User: The target is the Bet v I/Major latex protein domain-containing protein from Rubroshorea leprosula, or possibly one domain of it: MSQLPPLQGKLKYDIEYKVPVEKIHEFWRSSFGHIPKLSPNIVQNVELVEGRWGNEGCTHNWTYNIDGKVSTSVLITEEVDCKKKYISFKVIGGDLLEPYYKSFKFVVQFTPKDDGGSMGSWILVYEKLNENVPDPISMREKSVQINKDIDAYLTQA

The starting design is a 69-residue minibinder: QLDIDKLNRFRRAMRANGMPMISVRVLRIVIRALRNGEPLDPRELAEAAGNDTPPYRRALVAAVAATEQ

Computed backbone of the complex, before any changes:
Amino acid sequence: MSQLPPLQGKLKYDIEYKVPVEKIHEFWRSSFGHIPKLSPNIVQNVELVEGRWGNEGCTHNWTYNIDGKVSTSVLITEEVDCKKKYISFKVIGGDLLEPYYKSFKFVVQFTPKDDGGSMGSWILVYEKLNENVPDPISMREKSVQINKDIDAYLTQA
Amino acid sequence: QLDIDKLNRFRRAMRANGMPMISVRVLRIVIRALRNGEPLDPRELAEAAGNDTPPYRRALVAAVAATEQ
């Protein structure tokens, strides 16, 4: 029997944005509650639960559709760093975790590109409950599409 | 310091009792109480949800009990 896959994993992906770093970081810091208007086929609701939009520690409930299955999960804005243009969102409950993951985070750092746009270096950081749990490829794919819709929106503004 | 395991037990118990979708008003009270180490009250949660039917109240009672394990 060969080496078993680790329960801890990371999926890294880069997203290019036309908008400046300040715009995309600020959107993900405080304005992501607007996503249901931008990507309605993927995200049906993002609702503040406790705290304030833009602040570390705020909790928000997401209702989303991946591959025809509507799910709900609660996330917390774990860390915001306005100098590094970094944000961490941790899943603290709901369908994303049960029965698949012990932990799951979305982490991103935005950096400027020479053309005035931005690069978002995204990481899904997770621990699987068992080796049969697949890597979260569908979540990555939907994250990429949501970000394309955000960029299109912010570019038109 | 939010106890994520207790929150997950609450959500799991609600689902097991036929109530998989939890209102934000209920979640807010639960999260605040778990952060502060405060007790949860099924009556307060039912009022927040605007639903005090016997099946819903029973689900809340089970879910609160799950956080106390």

Where do they meet?

Model: All the structures and outcomes here are computed, not measured. The binder lays two helices and their connecting loop against the target's strands and nearby loops. Helix 1 covers the target's K90, I92, G93 and G94 and reaches D95 and E98. The loop touches the target's T72, while helix 2 faces E47 to E50, G57, T59 and V74. Below, residues numbered 47 or higher are the target's, and lower numbers are the binder's.

User: Each round mutates the best design so far, the parent sequence. Evaluate how R11K with R35F affects the starting binder.

Model: It probably underperforms the parent sequence. In helix 1, R11 lies against the target's G93 and G94. In helix 2, R35 forms a salt bridge with E50 and a hydrogen bond to the G57 backbone. Phenylalanine can make neither bond, which may matter, but the variant has no reliable pose and the two mutations can't be separated. Both are dropped.

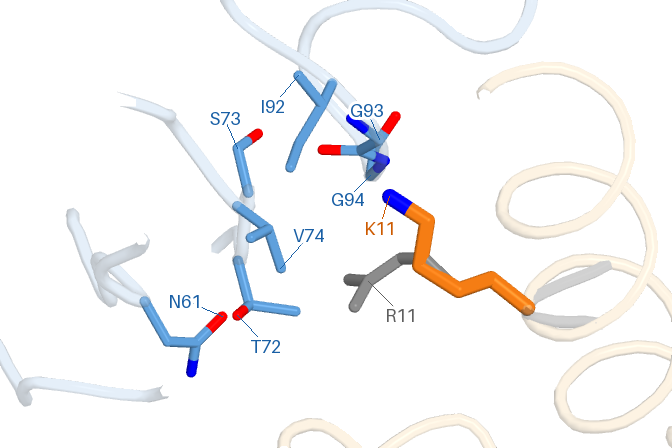
R11K, overlaid on the earlier pose near the target's G93 and G94, with the old side chain gray, the new one orange and target residues blue. Dashes in these pictures mark polar contacts in a single prediction; the text follows the consensus of the predictions, so the two can differ.

User: Might the R28L variant be expected to bind the target more poorly?

Model: Yes, poorer binding is expected. From helix 2, R28 hydrogen-bonds to the backbone of the target's L48 and V49 and rests against V49. Leucine offers no side-chain donors, and the model cannot place the variant with confidence. Those backbone bonds seem to be an anchor, and R28 stays.

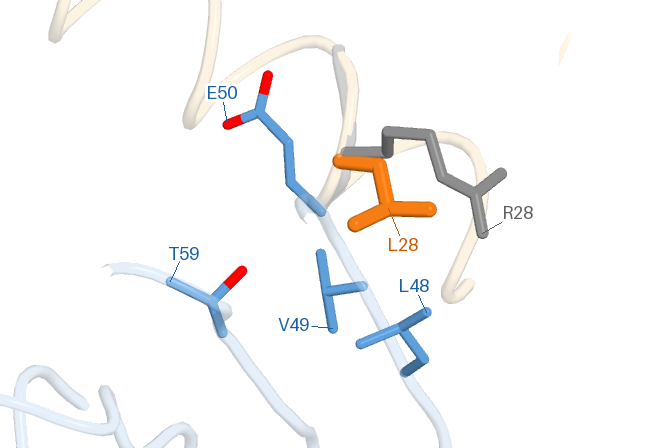
R28L, overlaid on the earlier pose beside the target's L48, V49 and E50.

User: What's the binding outcome of I4V?

Model: No meaningful shift is predicted. I4, in helix 1, touches the target's K90 and I92, while the shorter valine reaches only I92. The K90 contact therefore looks dispensable. The parent sequence is unchanged.

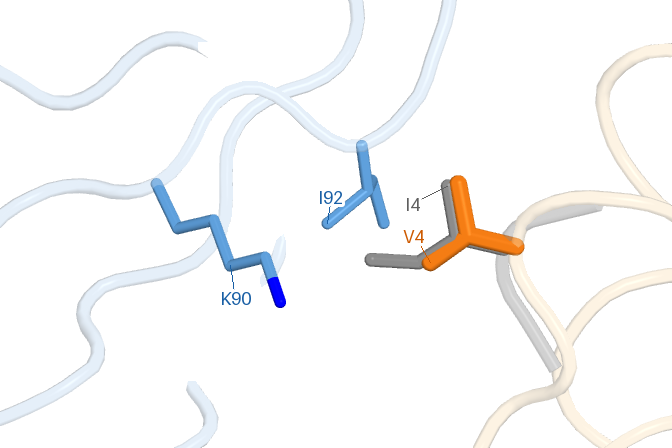
I4V beside the target's K90 and I92.

User: Could you give me your best estimate of whether R15T, V24N and R28M together strengthen, weaken or preserve binding?

Model: They weaken it, by this estimate. In the parent sequence, R15 in helix 1 pairs with the target's D95, V24 in helix 2 sits against E47 and V49, and R28 grips the backbone. The variant gives up two positive charges and a nonpolar side chain, and its placement is uncertain. No single mutation can be blamed, and none is kept.

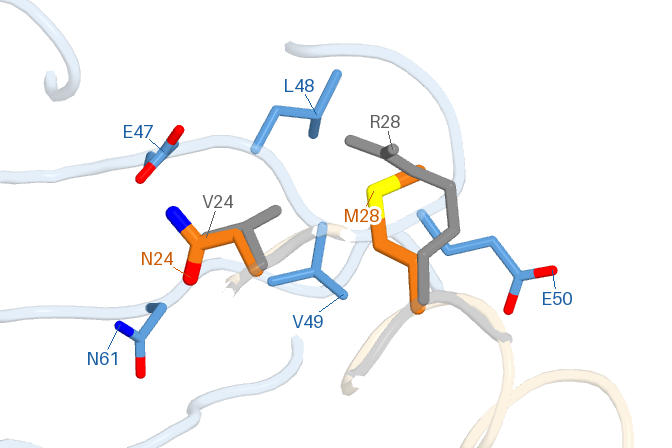
V24N and R28M, overlaid on the earlier pose near the target's E47 to E50 and N61.

User: Evaluate R15H against the parent sequence.

Model: It is predicted to bind less well. Histidine is shorter than arginine and mostly uncharged at neutral pH, so it is a poor substitute in the salt bridge to the target's D95. That is an inference, since no dependable pose emerges. R15 remains.

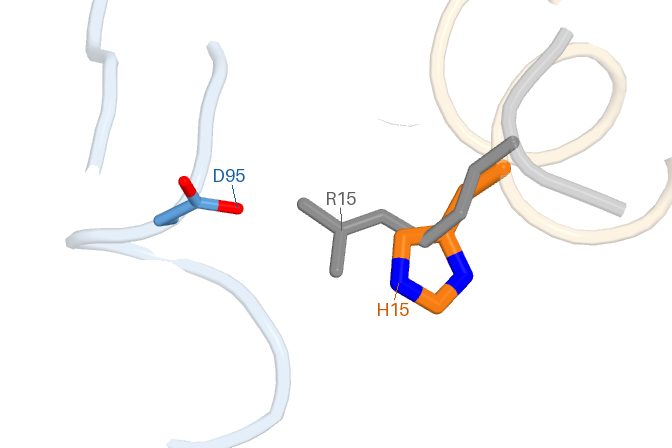
R15H near the target's D95.

User: Might R15D be expected to bind more poorly?

Model: Yes, it is expected to, and its pose is unresolved. Aspartate would bring a negative charge toward the target's D95. Since histidine also falls short, the likely common cause is the loss of a long, positive partner for D95. The mutation is discarded.

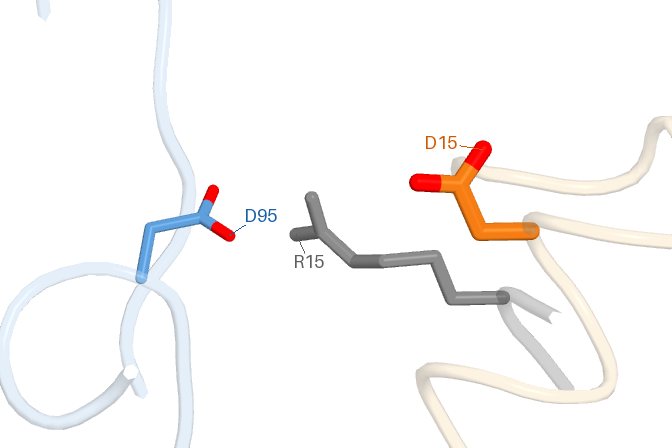
R15D near the target's D95.

User: What's the binding outcome of L2F, P20R and I29V together?

Model: A predicted improvement. F2, in helix 1, leans on the target's I92 as leucine does. In the loop, P20 has no stable contact, while R20 just grazes V70. Position 29, in helix 2, has no lasting contact either way. These small differences don't explain the gain, but all three mutations enter the parent sequence.

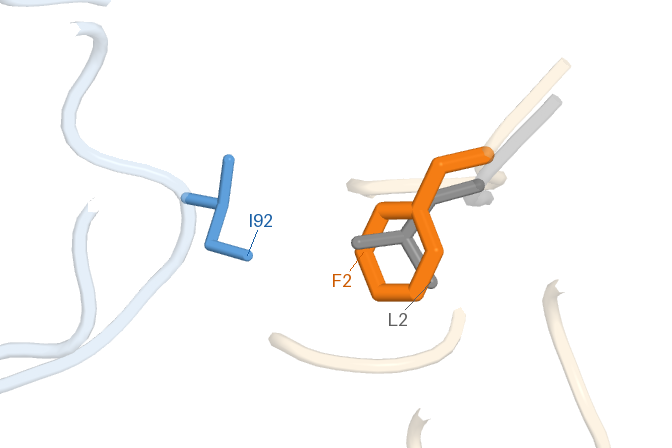
L2F beside the target's I92.

User: What is your best estimate for F2A with M21F: is binding strengthened, weakened or preserved?

Model: Strengthened, by this estimate. A2 gives up the contact with the target's I92, and F21, in the loop, takes over methionine's place against T72. Elsewhere, R35 loses its hydrogen bond to the G57 backbone. A rigid ring may sit better on T72, though neither mutation is tried alone. Both are carried forward, so position 2 apparently needs no bulk.

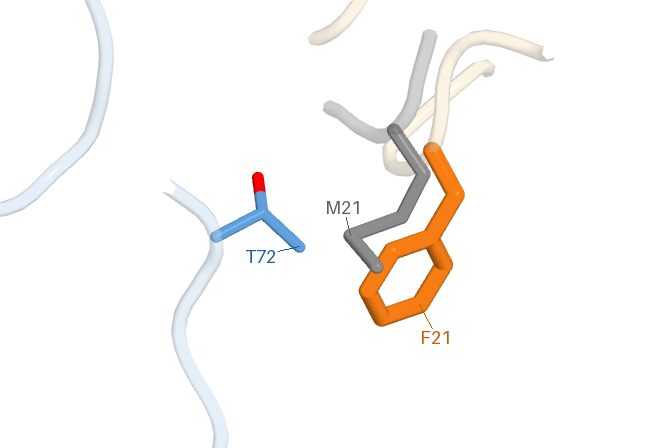
M21F against the target's T72.

User: Evaluate how N8Y affects this binder.

Model: It probably underperforms the parent sequence by a wide margin. N8, in helix 1, now hydrogen-bonds to the backbone of the target's G94. With tyrosine, the model finds no convincing arrangement. A large ring plausibly crowds this close approach to the backbone while removing the amide that bonds to it. N8 is retained.

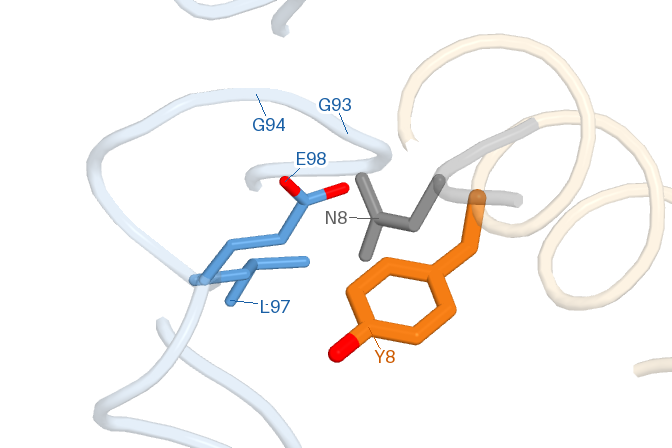
N8Y near the target's G93, G94, L97 and E98.

User: Might a variant with I4T, L7V and R11M be expected to bind more poorly?

Model: No; it is expected to bind better. All three are in helix 1. T4 keeps the contact with the target's I92, and V7 settles against I92, whereas L7 only brushes I92 and G93. In this parent sequence, R11 hydrogen-bonds to T72, touches G94 and pairs with D95. M11 trades the polar bonds for packing against V74, G93 and G94.

Meanwhile N8 gains contact with G93, R28 gains a hydrogen bond to the L48 backbone, and I31 meets E50. Smaller or less polar side chains may seat the helix better on this largely nonpolar patch. The three share the credit and are all adopted.

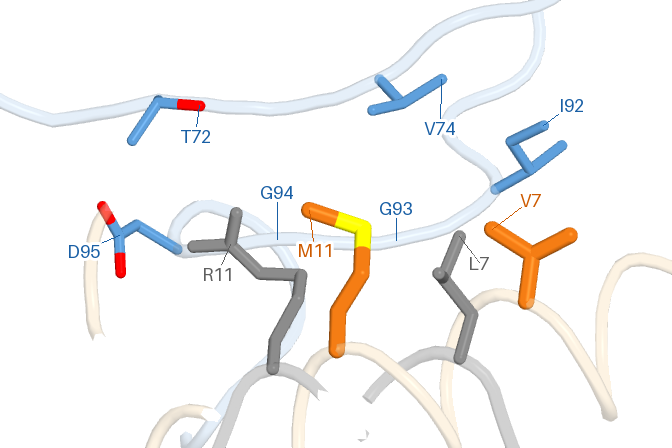
R11M and L7V among the target's T72, V74 and I92 to D95.

User: What's the binding outcome of R20Y?

Model: A predicted reduction. By now, R20 reaches from the loop to hydrogen-bond with the backbone of the target's V70 and form a salt bridge with D95. Tyrosine holds no consistent contact, which suggests that arginine's reach and charge are useful here. R20 stays.

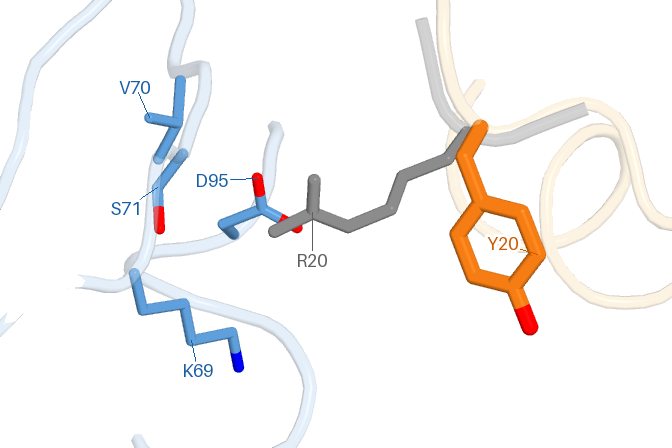
R20Y near the target's K69, V70, S71 and D95.

User: Could you estimate whether V24T strengthens, weakens or preserves binding?

Model: It strengthens it, by this estimate. Threonine has nearly valine's shape, with a hydroxyl replacing one methyl. It keeps the packing against the target's E47 and V49 and adds hydrogen bonds to E47 and N61, the likely source of the gain. The earlier V24N is also polar, but it lacks that shape and comes with other mutations. T24 joins the parent sequence.

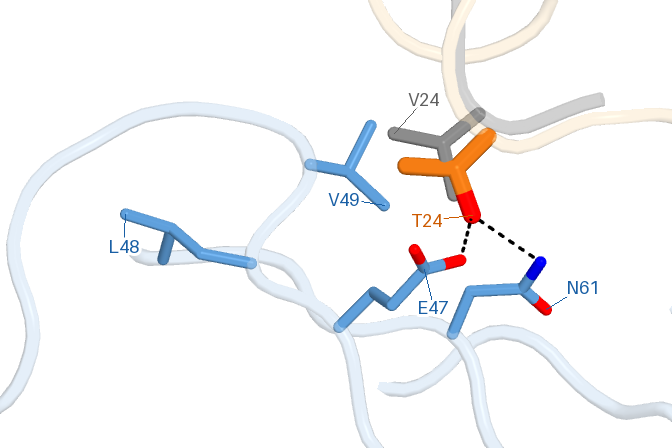
V24T among the target's E47, L48, V49 and N61.

User: Evaluate Q1N against the parent sequence.

Model: It probably outperforms it. At the binder's N-terminus, Q1 has no persistent contact, and N1 only skims the target's K90. Further along, N8 gains a hydrogen bond to the I92 backbone and R15 comes to rest against E98. The benefit may be an indirect adjustment of helix 1, since the new residue itself explains little. N1 is kept.

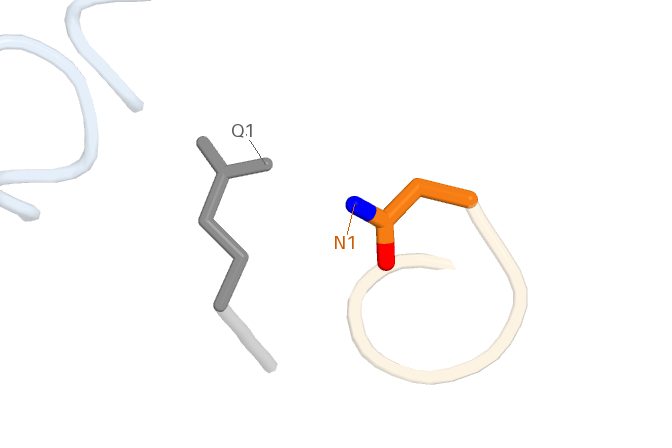
Q1N, with the old binder overlaid on the new pose and no target residue close enough to draw.

User: Might L27E be expected to bind more poorly?

Model: Yes, much poorer binding is expected. L27, in helix 2, makes a hydrophobic contact with the target's V74. Glutamate would press a charge against that nonpolar side chain, probably at the cost of shedding water. No trustworthy pose is found, and L27 remains.

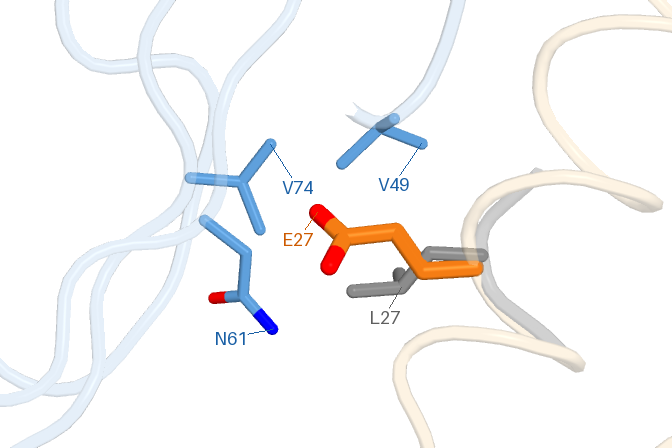
L27E, overlaid on the earlier pose near the target's V49, N61 and V74.

User: What's the binding outcome of R20Y, R28L and I31R together?

Model: A large predicted reduction. In the parent sequence, R20 pairs with the target's D95 despite lying near the positive K69, R28 bonds to the L48 and V49 backbone, and I31 in helix 2 fits against E50 and T59. The variant cannot be positioned reliably. R20Y and R28L are each unfavorable alone in earlier rounds, so the effect of I31R remains unclear. None is adopted.

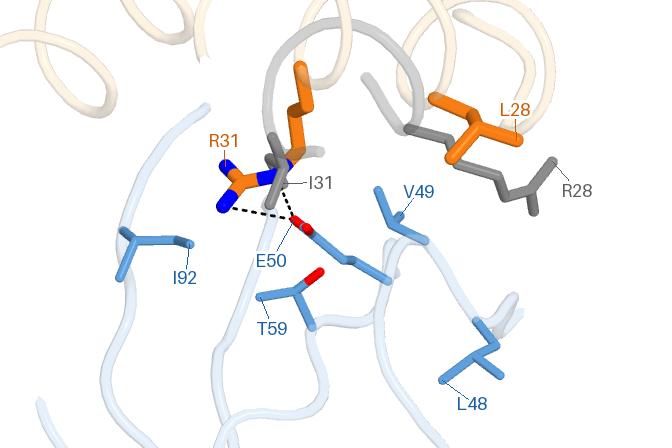
I31R and R28L near the target's L48, V49, E50, T59 and I92.

User: Could you give me your best estimate of whether M11F strengthens, weakens or preserves binding?

Model: Weakens, by this estimate. M11 currently touches the target's V74 and G93, and phenylalanine touches G94 as well. However, L27 loses its contact with V74, and N8 swaps its side-chain hydrogen bond to the I92 backbone for one between backbones. The ring may displace its neighbors where flexible methionine accommodates them. M11 stays.

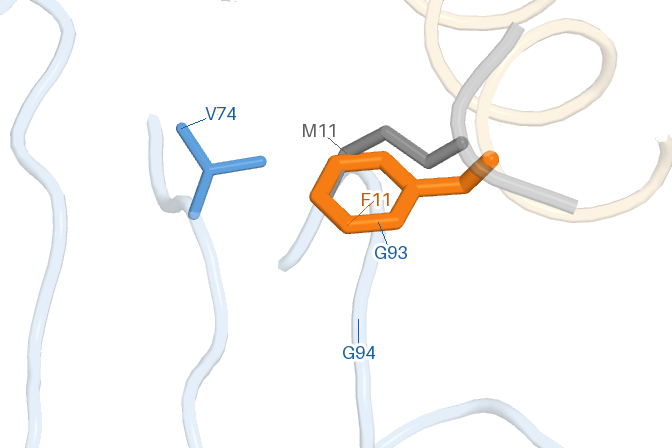
M11F against the target's V74, G93 and G94.

User: Evaluate how L27E, R28K and R35L together affect this binder.

Model: They probably leave it far behind the parent sequence, and the pose is undetermined. All three alter helix 2 contacts: L27 with the target's V74, R28 with the L48 and V49 backbone, and R35 with E50 and the G57 backbone. L27E alone already brings a large predicted loss, so this says little about lysine at 28 or leucine at 35. All are dropped.

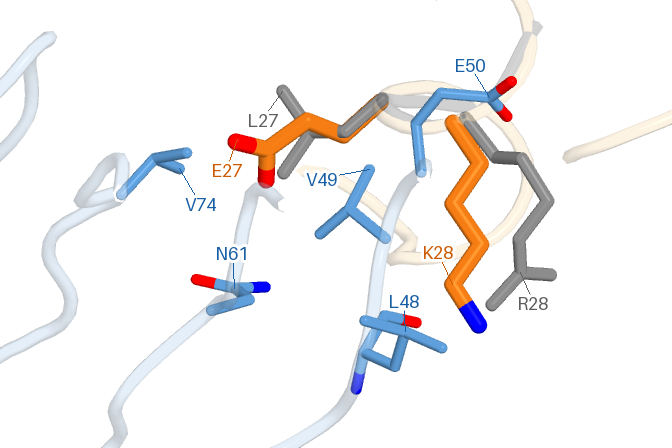
R28K and L27E, overlaid on the earlier pose near the target's L48, V49, E50, N61 and V74.

User: Which design comes out best overall?

Model: The parent sequence reached with Q1N, which has a confidently modelled interface and is predicted to bind far better than the start. It carries Q1N, L2A, I4T, L7V, R11M, P20R, M21F, V24T and I29V: NADTDKVNRFMRAMRANGMRFISTRVLRVVIRALRNGEPLDPRELAEAAGNDTPPYRRALVAAVAATEQ

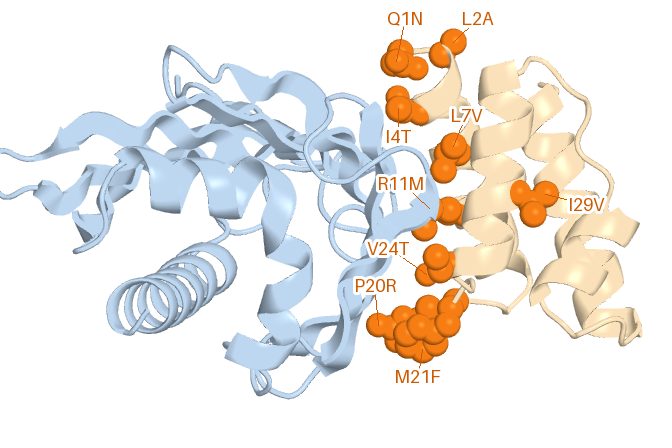
The final complex, with the target pale blue, the binder pale orange and side chains that differ from the start as orange spheres.

User: What does this target want from a binder?

Model: The predictions favor a mostly nonpolar center with modestly sized side chains: the binder's T4 on the target's I76 and I92, V7 on I92, M11 and L27 on V74, and I31 on T59 and E50. F21 covers T72. Small polar residues suit the close hydrogen bonds, with N8 at the I92 backbone and T24 at E47 and N61.

Around that center, they favor arginines: R15 and R20 for the target's D95, and R28 for the L48 and V49 backbone. R12 pairs with E98, R32 pairs with E50, and R35 bonds to the G57 backbone, though these three are never changed alone.

They argue against aromatic rings at binder positions 8 and 11, a negative charge at 27, and giving up the arginines at 15, 20 or 28.